The target is an NAD(P)-dependent oxidoreductase of the short-chain dehydrogenase/reductase (SDR) family from Eubacteriales, and the sequence used may be only part of the protein. The site is a largely hydrophobic surface of beta strands and flanking helices, with charged residues around its edge. The binder is an antibody Fv. All structures and effects on binding described here are computed estimates, untested by experiment.

Target sequence: MFPPVHLNEKKLRSKLQEKTILITGASFGIGEKLTYLLADMKIHLILVARTEEKLLTMKREIEKKVAKVSVFQADLRNSEEIKELLKR

Starting design: VH: QVQLVQSGAEVKKPGSSVKVSCKASGGTFDKSFISWVRQAPGQGLEWMGGILPILPLKNYAQKFQGRVTITADESTSTAYMELSSLRSEDTAVYYCARREIEVLGIIIINSDESEIWGQGTTVTVSS VL: QSALTQPASVSASPGQSITISCTGTSSDIGYSPYLSWYQQHPGKAPKLLIFDVDKRPSGVSHRFSGSKSGNTASLTISGLQAEDEADYYCSSDLNFIEHVFGTGTKVTVL

Co-folded model of the target and the binder:
Amino acid sequence: MFPPVHLNEKKLRSKLQEKTILITGASFGIGEKLTYLLADMKIHLILVARTEEKLLTMKREIEKKVAKVSVFQADLRNSEEIKELLKR
Amino acid sequence: QVQLVQSGAEVKKPGSSVKVSCKASGGTFDKSFISWVRQAPGQGLEWMGGILPILPLKNYAQKFQGRVTITADESTSTAYMELSSLRSEDTAVYYCARREIEVLGIIIINSDESEIWGQGTTVTVSS
Amino acid sequence: QSALTQPASVSASPGQSITISCTGTSSDIGYSPYLSWYQQHPGKAPKLLIFDVDKRPSGVSHRFSGSKSGNTASLTISGLQAEDEADYYCSSDLNFIEHVFGTGTKVTVL
Repeated sequence: MFPPVHLNEKKLRSKLQEKTILITGASFGIGEKLTYLLADMKIHLILVARTEEKLLTMKREIEKKVAKVSVFQADLRNSEEIKELLKR
Repeated sequence: QVQLVQSGAEVKKPGSSVKVSCKASGGTFDKSFISWVRQAPGQGLEWMGGILPILPLKNYAQKFQGRVTITADESTSTAYMELSSLRSEDTAVYYCARREIEVLGIIIINSDESEIWGQGTTVTVSS
Repeated sequence: QSALTQPASVSASPGQSITISCTGTSSDIGYSPYLSWYQQHPGKAPKLLIFDVDKRPSGVSHRFSGSKSGNTASLTISGLQAEDEADYYCSSDLNFIEHVFGTGTKVTVL
């Protein structure tokens, strides 16, 4: 079973339209996949992860589409807690 | 019904530091995006930076990097802004502002319509 | 661009409508849906009037409306009232990343 984002894509897109959205763990896993899924929307994506180089690559690819992207390198000490929230 | 109450006015000498507090009540503090904005006498608004306490994650405007520190204490529902190496041009009213955020797993969405401001803290820097 | 350009002042009589302009770059305004307007009475904190170009927070009078055309955002105050006398700021809000305010416009009710 995929994470909630695939099960509720239409609902998620409706909720996110024209918003500023911060995605934690954006350089890998679910965060990376979600980021690319949202790239064709008129939104502002703030991509947060430890690896700035990967985030800059993603920014260049996504800004060829629609979304506006800001990258923010950070060591997210709460990433495990965020993963637990995701399981709920 | 969230309210922000800031610490009282301060008079400081050049070269010193000031730490302004912003206590939030009536909401879930960790679901906040808190910004600091200042306004010099007769001047416009200037964003200094902000914090997302839940991560935590903080960011500062380039102009203030190296002099500003923004922190939060979840146990007291209080955000702080400390500005060091004060100069006369730092004389201003300092505001905190809060927006509610929504957490959907790894996605954080802020809501501009929930924005509220503290009453402001006057900081005067003079010799 | 460190600030968005607004007229320094605008005045009108009660009951009239005024429009305040806010001009910036294509990246700050033209292609950005993240534009806000704030009202500030003397000695008080700013109050959010408009977000996302044209949306009003709950409790804000329908007399306030926002729009955008090209690189210019506009705030319109219809049915001008004495309590509308205040300073007004536009902003380009990149939440968490950057928040750029306009130069401010003093509205005077004659």

Residues are numbered sequentially along each chain, without an antibody numbering scheme. In the starting design, the heavy-chain CDR-H3 loop pairs backbone to backbone with the target strand carrying Leu22 and Thr24. CDR-H2 reaches the target's Phe72 and Arg77, while the light-chain loops cover its Lys19, Thr20, His44 and neighboring strands. Each trial makes a swap in the best design so far and is compared with that design.

After light-chain Phe96Asn, does the binder hold the target more or less tightly? Less tightly, the prediction suggests. The original phenylalanine, in CDR-L3, rests against the target's Phe72. Asparagine is smaller and polar, so it probably makes a poor substitute in an aromatic contact. The variant cannot be placed reliably on the target, which leaves its own contacts unknown, and phenylalanine stays.

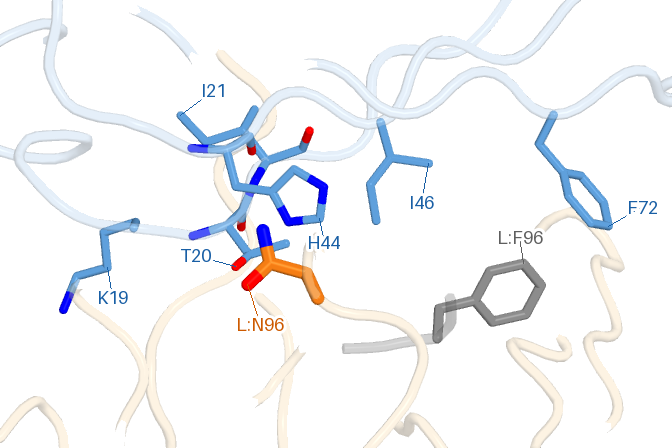
Light-chain Phe96Asn laid onto the earlier design's pose, with the old side chain in gray, the new one in orange and target residues, including Thr20, Ile46 and Phe72, in blue. The close-ups each come from a single predicted structure, whose polar contacts are dashed; the description keeps to bonds found in a majority of the models.

What's the binding verdict on light-chain Leu94Thr? Unfavorable: weaker binding is predicted. Leucine at this CDR-L3 position lies against the target's His44 and Lys68. Threonine is shorter and more polar and may fail to cover that surface, though this variant also has too uncertain a pose to tell. The starting design remains the best so far.

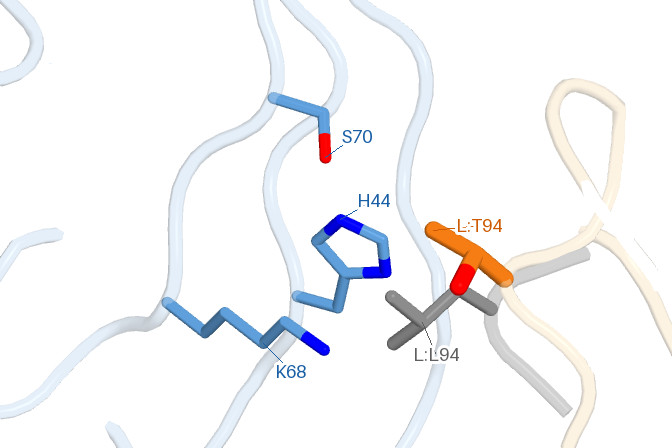
Light-chain Leu94Thr with the target's His44, Lys68 and Ser70.

How does light-chain Asn95Asp look for binding? Promising: modeled binding improves. The asparagine, also in CDR-L3, touches the target's Thr20 and forms a hydrogen bond with it. Aspartate, similar in shape but negatively charged, keeps the contact without the bond, and light-chain Ile97 now reaches the target's Phe72. A better-seated loop could be responsible, but the contacts do not fully explain the gain. Asp95 is carried forward.

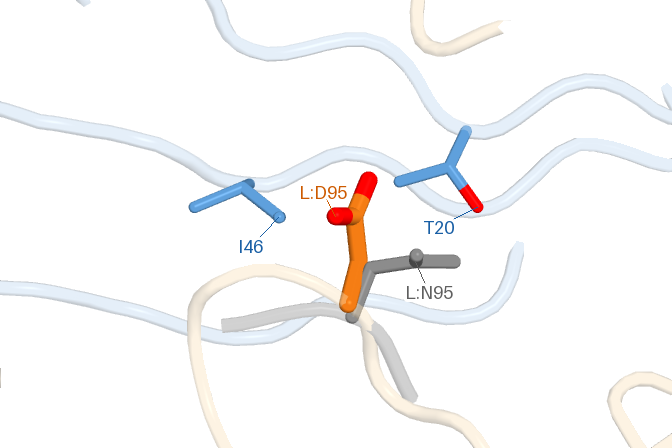
Light-chain Asn95Asp beside the target's Thr20 and Ile46.

With Asp95 in place, does the light-chain Phe96Asn variant lose affinity for the target? Yes, it loses a great deal of predicted affinity. Once again the ring that lies against the target's Phe72 is removed, and no dependable pose emerges. The same swap has now cost predicted binding in both backgrounds, suggesting that this spot needs a large nonpolar side chain. Phe96 is retained.

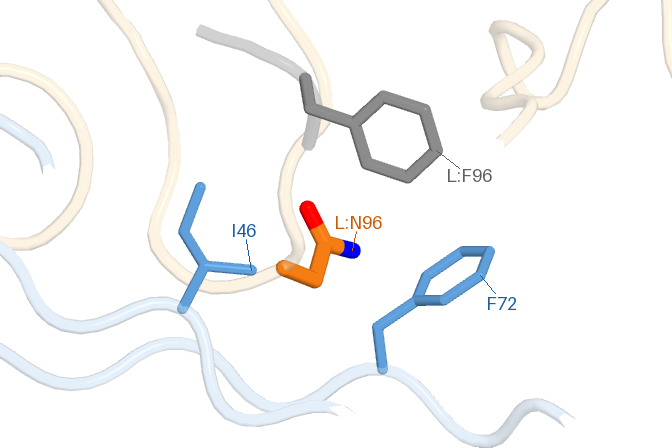
Light-chain Phe96Asn laid onto the earlier design's pose, near the target's Ile46 and Phe72.

After light-chain Pro33Phe, does the binder bind more or less avidly? More avidly, according to the model. The proline, in CDR-L1, makes no consistent contact with the target, whereas phenylalanine reaches its Lys42 and Ile43. An aromatic ring suits both isoleucine and the hydrocarbon stretch of lysine, so the added nonpolar contact is a likely source of the gain.

The interface also shifts elsewhere. Heavy-chain Lys31 and Ile54 pick up the target's Leu86 and Ile82, respectively, and the backbone of heavy-chain Pro53 forms a hydrogen bond to its Arg77. Meanwhile, heavy-chain Asn110 loses its backbone pairing with the target's Thr20, and light-chain Leu94 and Phe96 leave its Lys68 and Phe72, respectively. Phe33 joins Asp95 in the best design so far.

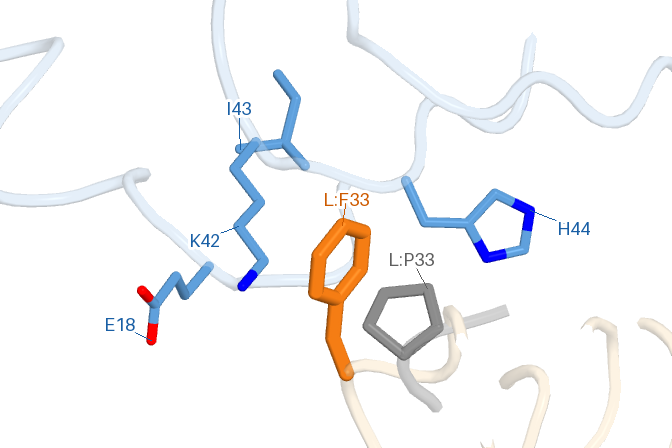
Light-chain Pro33Phe with the target's Glu18, Lys42, Ile43 and His44.

What's the verdict on heavy-chain Ile108Val? Unfavorable, with weaker binding expected. This CDR-H3 residue pairs with the backbone of the target's Leu22 and lies against its side chain, and valine does both as well. The contacts therefore offer no clear cause. Valine is one carbon smaller and may simply fill the space less snugly. Isoleucine stays.

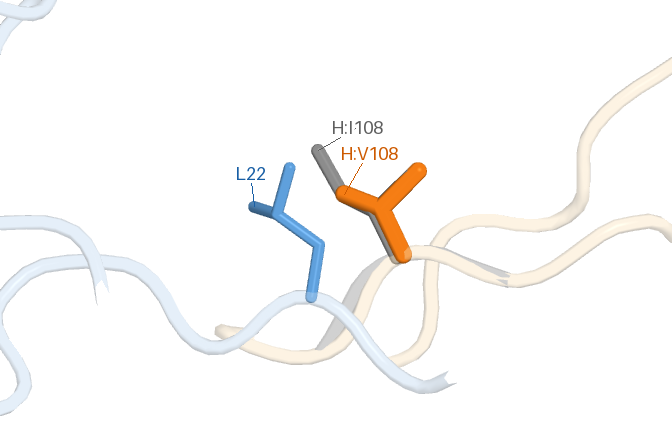
Heavy-chain Ile108Val next to the target's Leu22.

How does heavy-chain Val103Pro look for binding? Poor: computed binding deteriorates. Valine at this CDR-H3 position rests on the target's Leu86, which proline only grazes. Farther along the loop, heavy-chain Ile107 and Ile109 gain contact with the target's Ile23 and Lys15, and Asn110 recovers its pairing with the target's Thr20. However, heavy-chain Lys31 loses the target's Leu86, and heavy-chain Pro53 and Ile54 lose their backbone hydrogen bonds to its Arg77. Proline restricts the backbone and may alter how the neighboring loops sit. The swap is dropped.

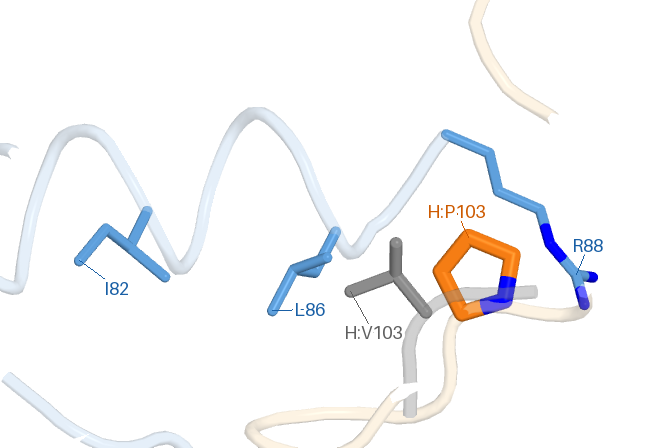
Heavy-chain Val103Pro with the target's Ile82, Leu86 and Arg88.

Does the heavy-chain Ile106Gln variant lose affinity? No, it is predicted to gain affinity. Isoleucine here, in CDR-H3, bonds to the target's Thr24 through its backbone and leans its side chain on the target's Ile30 and Leu34. Glutamine gives up that hydrophobic packing, but it keeps the backbone bonds and adds a side-chain hydrogen bond to the backbone of Thr24. Satisfying a polar group at the end of the target strand appears to be worth more than the lost packing. Elsewhere, light-chain Tyr31 gains the target's Lys68, and light-chain Leu94 leaves its His44. Gln106 is carried forward with Asp95 and Phe33.

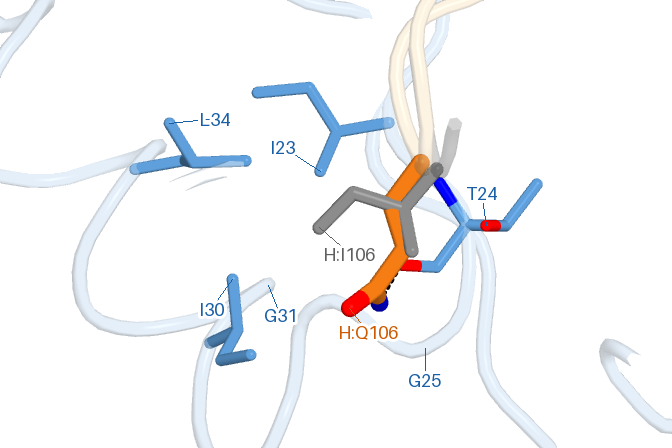
Heavy-chain Ile106Gln among the target's Thr24, Gly25, Ile30, Gly31 and Leu34.

After heavy-chain Pro53Val, is the target bound more or less avidly? Apparently neither; modeled binding looks unchanged. This CDR-H2 residue bonds to the target's Arg77 through its backbone, which valine does too, so the side chain probably matters little. Light-chain Tyr31 slips off the target's Lys68 at no evident cost. Proline is kept.

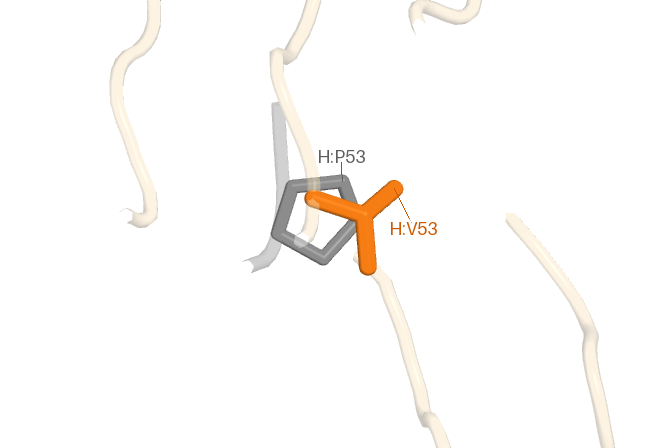
Heavy-chain Pro53Val, with no target residue close enough to be drawn.

What's the binding verdict on light-chain Tyr31Phe? Indifferent: no real change is predicted. Either ring at this CDR-L1 position lies against the target's Lys68. The swap removes only the hydroxyl, which seems to contribute little here. The best design so far keeps its tyrosine.

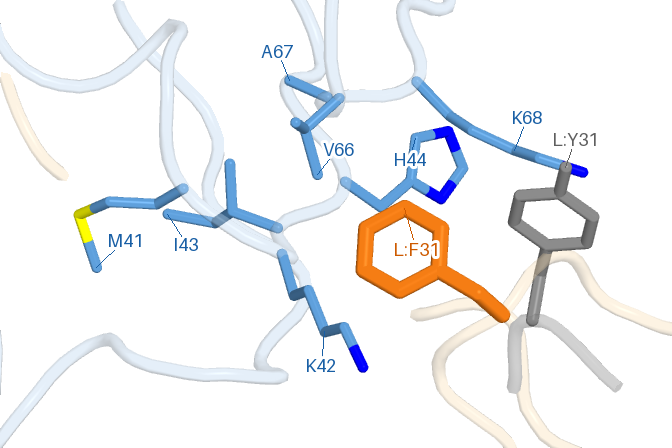
Light-chain Tyr31Phe near the target's Lys42, His44 and Lys68.

How does heavy-chain Gln106Met look for binding? Very poor; predicted binding falls sharply. Methionine preserves the backbone bonds to the target's Thr24 and settles against its Gly25, Ile30 and Gly31, but glutamine's side-chain hydrogen bond is gone. The two residues are similar in length, which points to the amide as the important difference. As with isoleucine, nonpolar packing does not seem to compensate for its absence. Gln106 stays.

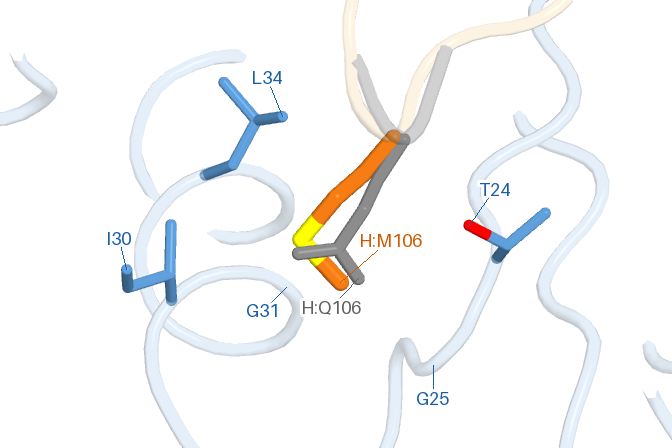
Heavy-chain Gln106Met with the target's Thr24, Gly25, Ile30 and Gly31.

Now that Gln106 is present, does the heavy-chain Val103Pro variant lose affinity? Yes, computed affinity drops. This time proline keeps valine's contact with the target's Leu86, so losing that contact cannot explain both results. Instead, heavy-chain Ile54 comes away from the target's Ile82, and light-chain Tyr31 from its Lys68. Both proline trials disturb CDR-H2 contacts, which fits the idea that a constrained backbone here affects the wider fit. Valine is retained.

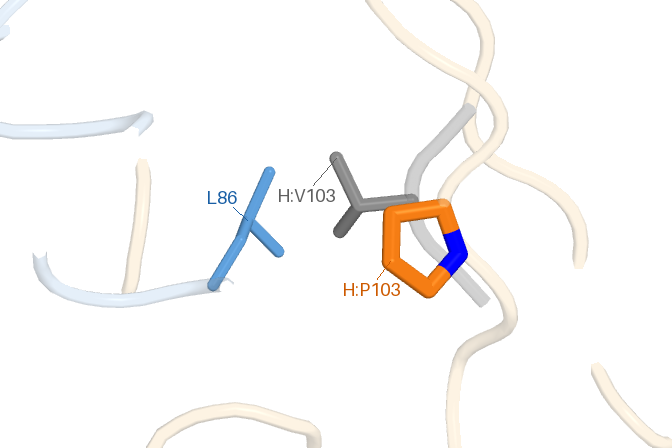
Heavy-chain Val103Pro beside the target's Leu86.

After heavy-chain Asn59Ile, does the binder hold on more or less tightly? Neither, it seems: the prediction is about the same. Asparagine and isoleucine at this CDR-H2 position both touch the target's Phe72. A hydrophobic residue might look like the better partner for that ring, but it makes no new contact. Asparagine stays.

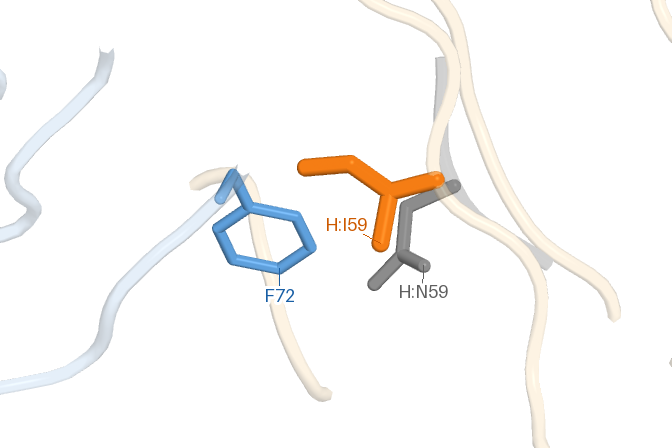
Heavy-chain Asn59Ile next to the target's Phe72.

What's the verdict on heavy-chain Gln106Asn? Indifferent, with expected binding much as before. The shorter amide keeps all of glutamine's bonds to the target's Thr24, adds a hydrogen bond to that residue's side chain and touches the target's Gly31. Light-chain Tyr31 loses the target's Lys68. Since both amides are favored over methionine, hydrogen bonding probably matters more here than exact length. With no net gain, glutamine is kept.

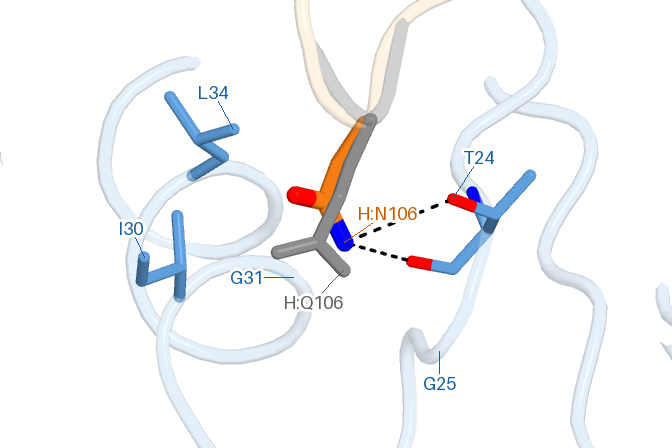
Heavy-chain Gln106Asn with the target's Thr24, Gly25, Ile30 and Gly31.

How does heavy-chain Pro53Trp look for binding? Unremarkable, with modeled binding unchanged. Tryptophan preserves the backbone hydrogen bond to the target's Arg77, and its large ring finds no partner on the target. Heavy-chain Glu74, in the framework, trades a salt bridge with the target's Arg77 for one with its Arg88. As with valine, the side chain appears to be incidental, and proline stays.

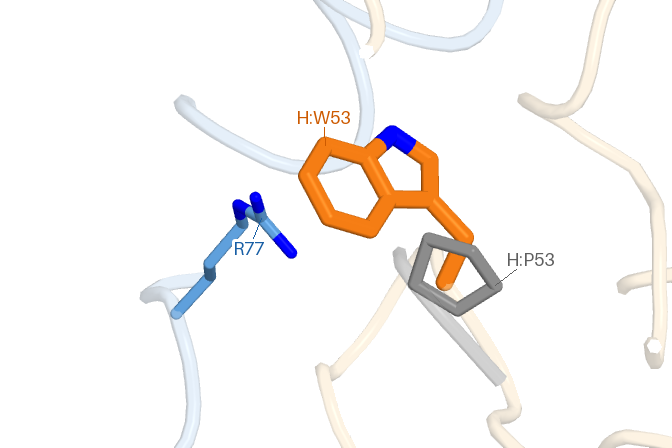
Heavy-chain Pro53Trp near the target's Arg77.

The best design overall carries light-chain Pro33Phe/Asn95Asp and heavy-chain Ile106Gln. Its predicted binding is far better than that of the starting design, and its interface is modeled with confidence.

Final design: VH: QVQLVQSGAEVKKPGSSVKVSCKASGGTFDKSFISWVRQAPGQGLEWMGGILPILPLKNYAQKFQGRVTITADESTSTAYMELSSLRSEDTAVYYCARREIEVLGQIIINSDESEIWGQGTTVTVSS VL: QSALTQPASVSASPGQSITISCTGTSSDIGYSFYLSWYQQHPGKAPKLLIFDVDKRPSGVSHRFSGSKSGNTASLTISGLQAEDEADYYCSSDLDFIEHVFGTGTKVTVL

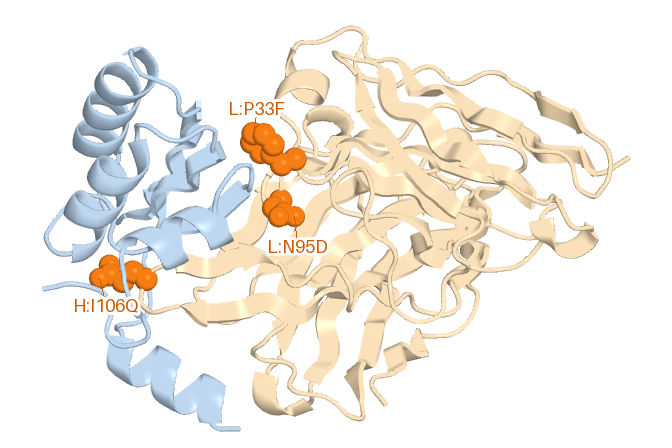
The whole final complex, with the target in pale blue, the binder in pale orange and the side chains that differ from the start as orange spheres.

For this target, the predictions favor a CDR-H3 that pairs with the strand at Leu22 and Thr24. They prefer an amide, glutamine or asparagine, at heavy-chain 106 to bond with Thr24, and isoleucine at heavy-chain 108 against Leu22. In the light chain, they favor phenylalanine at 33 over the target's Glu18, Lys19, Lys42 and Ile43, aspartate at 95 beside its Thr20, and phenylalanine at 96, which ends up against its Leu22 and Ile46. The final model also has heavy-chain Ile54 and Leu55 covering the target's Leu76, Ile82, Leu85 and Leu86, and salt bridges from heavy-chain Glu102 and Glu74 to its Lys15 and Arg77, though no trial swaps these residues.

Heavy-chain 53 and 59 and light-chain 31 tolerate the swaps tried, with no predicted benefit. The predictions argue against nonpolar side chains at heavy-chain 106, proline at heavy-chain 103, shortening heavy-chain Ile108, and putting small polar residues in place of light-chain Leu94 or Phe96.